# Nanobody design against an outer membrane lipoprotein-sorting protein

The target was an outer membrane lipoprotein-sorting protein from Simiduia, possibly a single domain of it.

Target sequence: MATRMLFAALALVAAPTFASGLSQSEARALCDTQVSERQADQSDFKFRRNSMSDYRRGVYTFMYNYRAQSAGDTVSRKVKCVIEKDGGAIQTLEVEAGRWNF

Starting nanobody, numbered sequentially along the chain: EVQLVESGGGLVQPGGSLRLSCTTSTSSLRIFLMGWYRQAPGKQRELVASIFSNGQTRYADSMKGRFTISRDNARNTVFLEMNNLTTEDTAVYYCNALLDDRDDEYSNYWGQGTQVTVSS

Modelled complex:
């Protein structure tokens, strides 16, 4: 009865994750959104799906390219994003001119 | 070109509630991630809440329990229910969408913002 009022809480006390945290595509999407937030002088972001990716010990590492508009010009940038599978905390976000060659 | 249109902002007293809406100008079939961000005067823009196409949600720690994000895919709309508002919630609220584009790309768009003011 009280347990039923605690319904989902039975398994939730110990931070129940929905399956195991973020999928690779979900984690990548958070990286993309964070790039757009931090690069305030840019707009019309086009992030390439193709990337080098790695997953070790609960952390994704992505390396990928994007294009955007800056002051009326198209710019090309390369991204390295290191992001935790659980919770999506970004450990490293590097954005530099140029591109990765895959 | 995709546009995001926010609505539902305004003036509310402390303890009050507001519901923000964000509608895209194009099909939600391509929307992978939508979210709400806010920027208070003199502060950097910060995440409030986001929702993936599969319904999974994320919230900034300070908003947990007070704010609820949801989406209506049929109407290309995402909602933010804000309850128990305080003056610290005063900000311009922006909608953001990451679209799954057709040229092996994701496209990211920001709305123009809607003002939320919490004042007695």

Every structure and binding outcome here was a prediction, and nothing was measured.

## Leucine 33 to valine, aspartate 100 to serine, glutamate 105 to proline

This mutant ranked lower than the starting design, the first incumbent. The model could not place it reliably on the target. Originally, Leu33 in CDR1 rested on the target's Ala29, while CDR3's Asp100 and Glu105 formed salt bridges, the former with target Arg49 and the latter with Arg48 and Arg67. Removing acids from this basic patch may have hurt, though no replacement was tested alone.

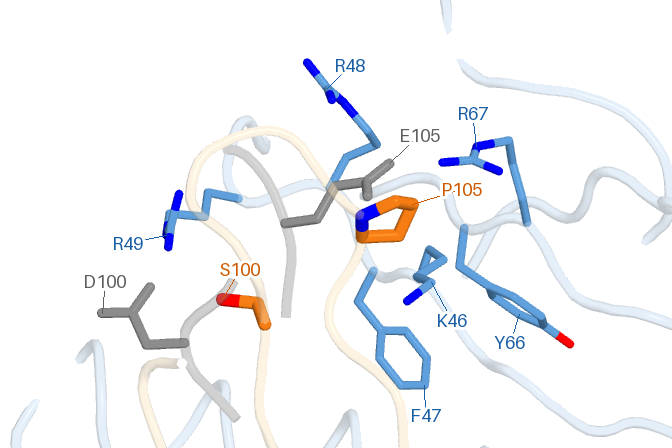
Glutamate 105 to proline and aspartate 100 to serine, laid onto the earlier pose near target Arg48, Arg49 and Arg67, with old side chains gray, new ones orange and target residues blue. In every panel, a dashed line is a polar contact in that particular model; only those that persist from model to model count as bonds in the text.

## Aspartate 101 to threonine, aspartate 104 to isoleucine, tyrosine 106 to serine

Together these CDR3 replacements were predicted to be harmful, and the docking was again uncertain. Asp101 and Asp104 had paired with the target's Lys46 and Arg49, respectively. Asp104 and Tyr106 had also hydrogen-bonded, backbone to backbone, with the target strand at Arg49 and Phe47. Lost charge or a disturbed loop could explain the result.

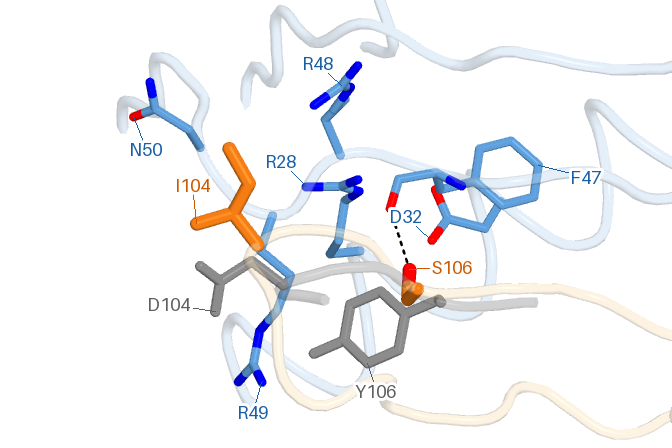
Tyrosine 106 to serine and aspartate 104 to isoleucine, with target Phe47, Arg48 and Arg49.

## Glutamine 56 to arginine

By the model, this mutant was far more likely to bind, and it became the incumbent. Gln56 in CDR2 had only grazed the target's Leu22 and Glu26. Arginine, longer and positively charged, formed a salt bridge with Glu26 and a hydrogen bond to the target backbone at Gly21, which plausibly explained the gain.

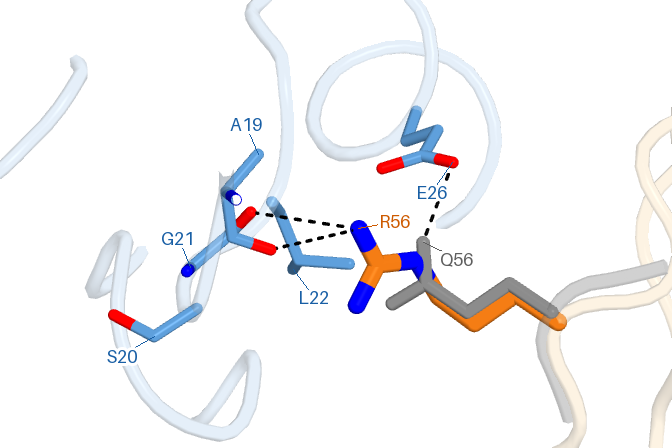
Glutamine 56 to arginine, with target Gly21, Leu22 and Glu26.

## Phenylalanine 32 to asparagine, arginine 56 to aspartate, tyrosine 106 to lysine

The mutant was inferior by the score and was dropped. Phe32 in CDR1 had covered the target helix at Ser25, Glu26 and Ala29, whereas asparagine merely brushed Ala29. Asp56 put a negative charge beside target Glu26. Lys106 gained a salt bridge to target Asp32 but sat near the like-charged Arg28. These effects could not be separated.

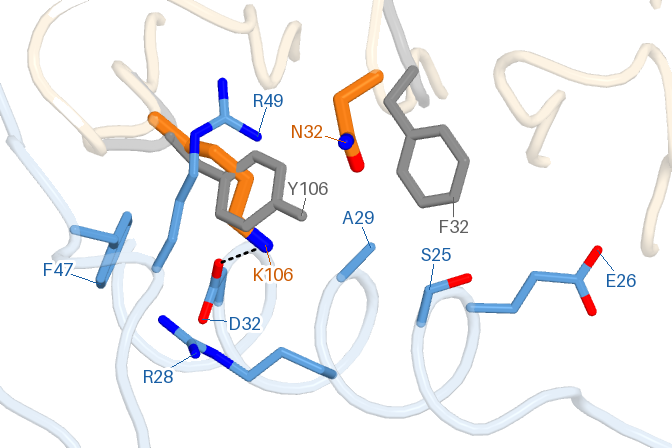
Tyrosine 106 to lysine and phenylalanine 32 to asparagine, with target Ser25, Arg28, Ala29 and Asp32.

## Phenylalanine 32 to tyrosine, asparagine 54 to aspartate, aspartate 101 to arginine, asparagine 108 to valine

This combination ranked far lower than the incumbent. Tyr32 gained a hydrogen bond to target Ser25, but CDR2's Asp54 lost the one asparagine had made to target Glu26. Arg101 brought positive charge against target Lys46. In CDR3, Val108 nestled against the target's Asp32, Thr33, Ser36 and Phe47, without the former hydrogen bonds to Ser36 and the Phe45 backbone. The added packing apparently could not offset the poorer polar matches.

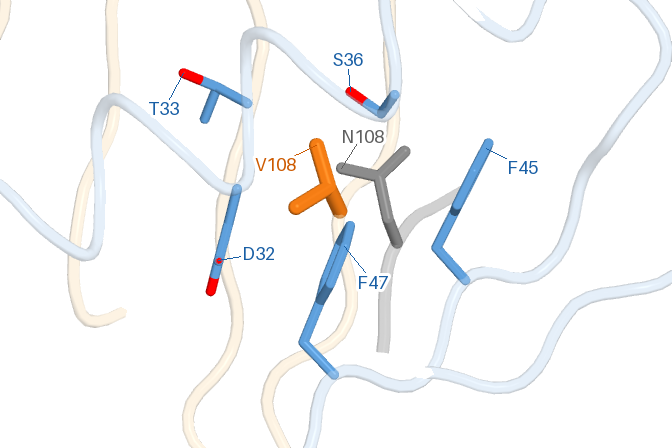
Asparagine 108 to valine, with target Asp32, Thr33, Ser36 and Phe47.

## Asparagine 96 to arginine

This single replacement was predicted to be very harmful. Asn96, at the base of CDR3, had lightly touched the target's Thr33 and Ser36. With arginine, no trustworthy binding arrangement emerged, perhaps because there was too little room for a long, charged side chain.

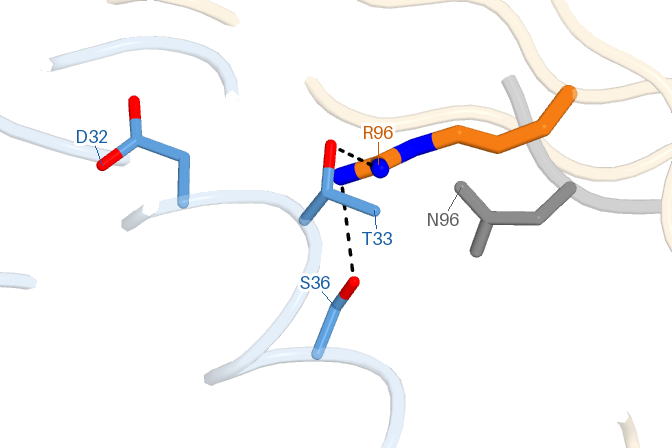
Asparagine 96 to arginine, with target Asp32, Thr33 and Ser36.

## Leucine 33 to isoleucine

The isoleucine mutant was less likely to bind, by the model. Leucine had packed against target Ala29, while its isomer only skimmed Ala29, Leu30 and Thr33. The nanobody's Asp103 also lost a backbone hydrogen bond to target Arg48. Branching close to the backbone may have fitted poorly here.

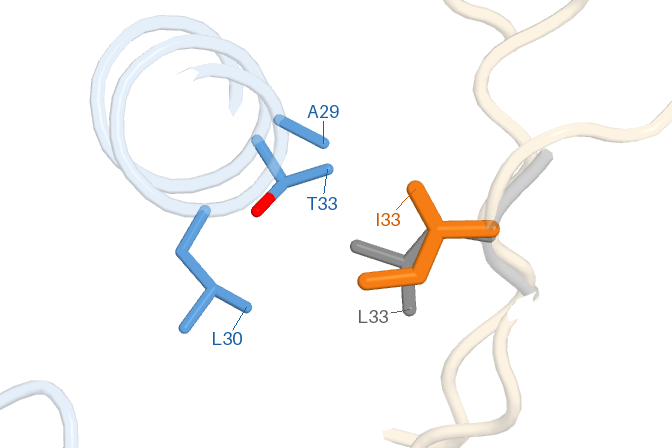
Leucine 33 to isoleucine, with target Ala29, Leu30 and Thr33.

## Leucine 98 to methionine

By the score, methionine was far inferior. Leu98 in CDR3 had sat between the target's helix and strand, touching Ala29, Asp32 and Phe47. Methionine kept the latter two but exchanged Ala29 for Thr33. Leucine's compact shape may have suited the site better, although so modest a contact change hardly explained so large a drop.

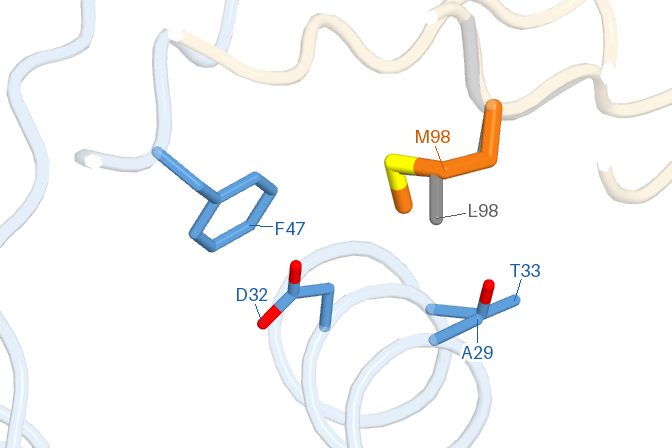
Leucine 98 to methionine, with target Ala29, Asp32, Thr33 and Phe47.

## Leucine 33 to alanine, tyrosine 106 to arginine, asparagine 108 to serine

These replacements were predicted to be helpful, and all were carried forward. Arg106 kept tyrosine's backbone pairing with target Phe47 and its packing on Arg49, adding a salt bridge to target Asp32. Ser108 preserved the hydrogen bond to target Ser36 with a smaller side chain, and Ala33 withdrew from Ala29. Nearby, the nanobody's Asn96 gained a hydrogen bond to target Thr33. The salt bridge may have contributed, but lysine had made it too in a losing mutant, so the credit belonged to the set.

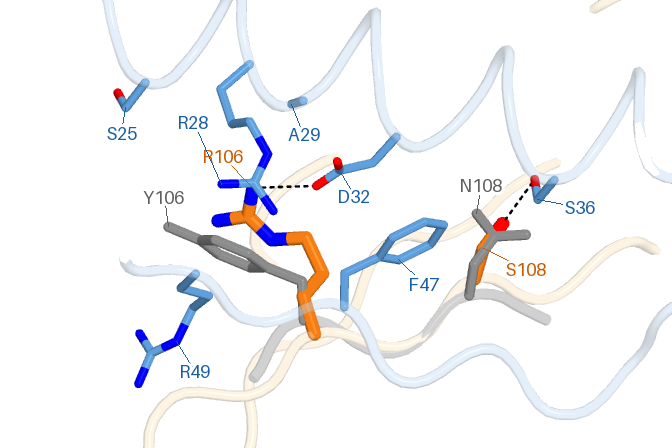
Tyrosine 106 to arginine and asparagine 108 to serine, with target Asp32, Ser36, Phe47 and Arg49.

## Arginine 58 to valine, glutamate 105 to isoleucine, arginine 106 to tyrosine, serine 108 to valine

Against the new incumbent, this mutant ranked much lower. Val58 in CDR2 touched target Leu22, as arginine had. Ile105 lay against the target strand but gave up the salt bridges to Arg48 and Arg67. Tyr106 lost the bridge to target Asp32, and Val108 the hydrogen bond to Ser36. Trading polar partners for hydrophobic packing seemed a poor exchange.

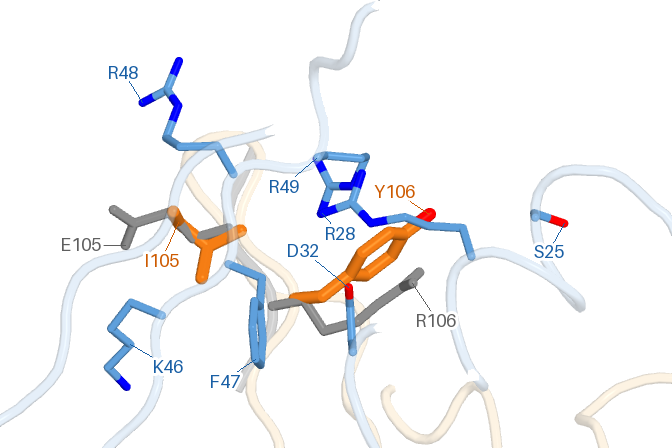
Arginine 106 to tyrosine and glutamate 105 to isoleucine, with target Asp32, Lys46, Arg48 and Arg49.

## Arginine 56 to aspartate, arginine 58 to valine, glutamate 105 to aspartate, tyrosine 109 to tryptophan

The mutant was superior by the score and took over as incumbent. Val58 packed against the target's Leu22 and Gly87, and the nanobody's Phe52 gained contact with Leu22 and Leu30. The shorter Asp105 kept the salt bridge to target Arg48, lost Arg67 and leaned on Lys46. Trp109 in CDR3 stayed peripheral, brushing target Asp44 instead of Lys46.

Asp56, however, swapped a salt bridge for like charge beside target Glu26. Better hydrophobic packing may have compensated, but the contacts did not fully explain the gain.

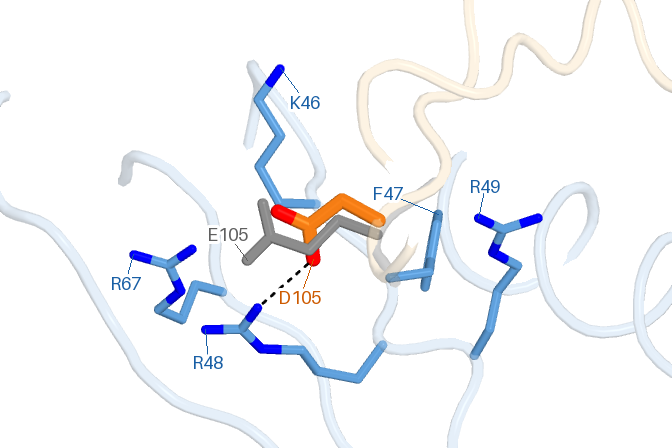
Glutamate 105 to aspartate, with target Lys46, Arg48 and Arg67.

## Arginine 30 to glutamine

This replacement was predicted to be harmless, ranking about level with the incumbent, which stayed. Neither side chain at this CDR1 position made lasting contact with the target.

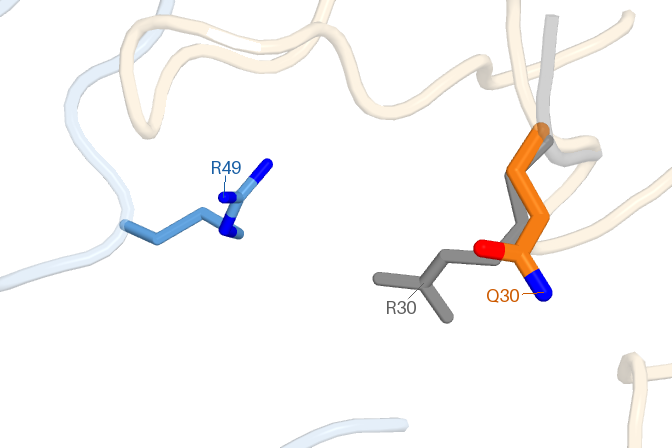
Arginine 30 to glutamine, with target Arg49.

## Tyrosine 59 to isoleucine, aspartate 105 to tyrosine, serine 107 to aspartate

The model judged this mutant less likely to bind. Position 59 in CDR2 lost its faint touch on target Gly87. Tyr105 packed against the target's Lys46 and Arg48 but could not keep the Arg48 salt bridge. Asp107 in CDR3, replacing a serine that had grazed target Phe45, formed a bridge to Lys46. Moving the acid along the loop apparently did not make up for the losses.

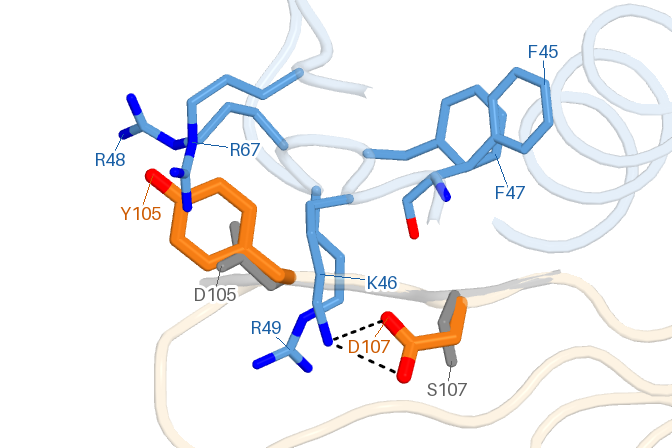
Aspartate 105 to tyrosine and serine 107 to aspartate, with target Lys46 and Arg48.

## Phenylalanine 52 to arginine

Arginine here was predicted to be very harmful. Phe52 in CDR2 had covered the target's Leu22, Glu26 and Leu30, whereas arginine found no stable partner. The nanobody shifted, and its Phe32, Tyr37 and Arg45 lost contacts with the target helix. The ring had probably served as a hydrophobic anchor.

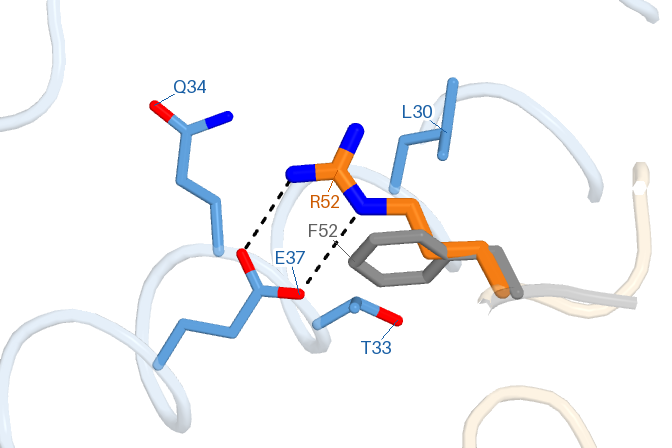
Phenylalanine 52 to arginine, with the old binder laid onto the new pose near target Leu30, Thr33, Gln34 and Glu37.

## Aspartate 56 to lysine, arginine 102 to alanine, arginine 106 to tyrosine, serine 108 to alanine

The mutant ranked far below the incumbent. Lys56 restored the salt bridge to target Glu26 and the hydrogen bond to Gly21, while CDR3 position 102 had no steady contact either way. Tyr106 and Ala108 gave up their polar links to the target's Asp32 and Ser36, losses that seemed to outweigh the better charge match.

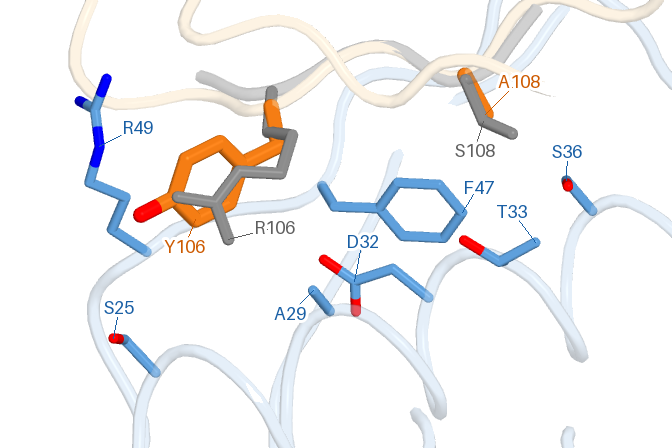
Arginine 106 to tyrosine and serine 108 to alanine, with target Asp32, Ser36, Phe47 and Arg49.

## Alanine 33 to leucine, aspartate 56 to arginine, arginine 106 to tyrosine, serine 108 to alanine

By the score, this mutant was greatly inferior. Leu33 regained target Ala29 and Arg56 paired with target Glu26, but the nanobody's Phe52 and Val58 came away from Leu22. The links to target Asp32 and Ser36 disappeared again. Every mutant that replaced Arg106 and Ser108 fell sharply, suggesting that at least one of them mattered, though neither was changed alone.

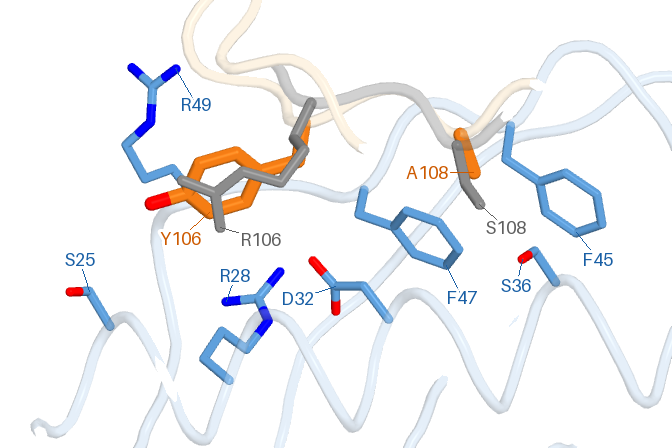
Arginine 106 to tyrosine and serine 108 to alanine, with target Asp32, Ser36, Phe45 and Phe47.

## The best design and what the predictions favored

The best design carried Ala33, Asp56, Val58, Asp105, Arg106, Ser108 and Trp109. It ranked far higher than the start, with a confidently modelled interface.

Final sequence: EVQLVESGGGLVQPGGSLRLSCTTSTSSLRIFAMGWYRQAPGKQRELVASIFSNGDTVYADSMKGRFTISRDNARNTVFLEMNNLTTEDTAVYYCNALLDDRDDDRSSWWGQGTQVTVSS

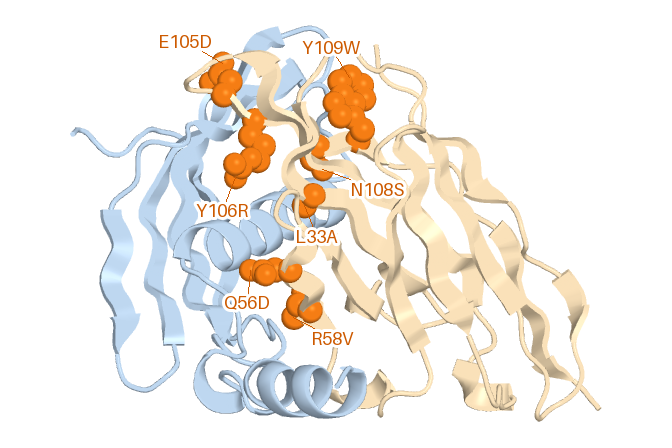
The whole final complex, with the target pale blue, the binder pale orange and side chains that differ from the start as orange spheres.

Against the target helix, the predictions favored hydrophobic side chains of the right shape: Phe52 over the target's Leu22 and Leu30, and Leu98 on its Ala29. The nanobody's Phe32, Val58 and framework Tyr37 and Trp110 extended this surface.

Along the target's basic strand, they favored CDR3 backbone pairing and acids at nanobody positions 100 and 105, facing Arg49 and Arg48. Arg106 opposite target Asp32 and a small polar Ser108 opposite target Ser36 were favored together. Position 56 depended on context: arginine was far superior to glutamine, yet the best design carried aspartate.

The predictions argued against arginine at nanobody positions 52 or 96, methionine at 98 and isoleucine at 33, and against combinations that stripped CDR3 of its salt bridges and hydrogen bonds, even when they added packing.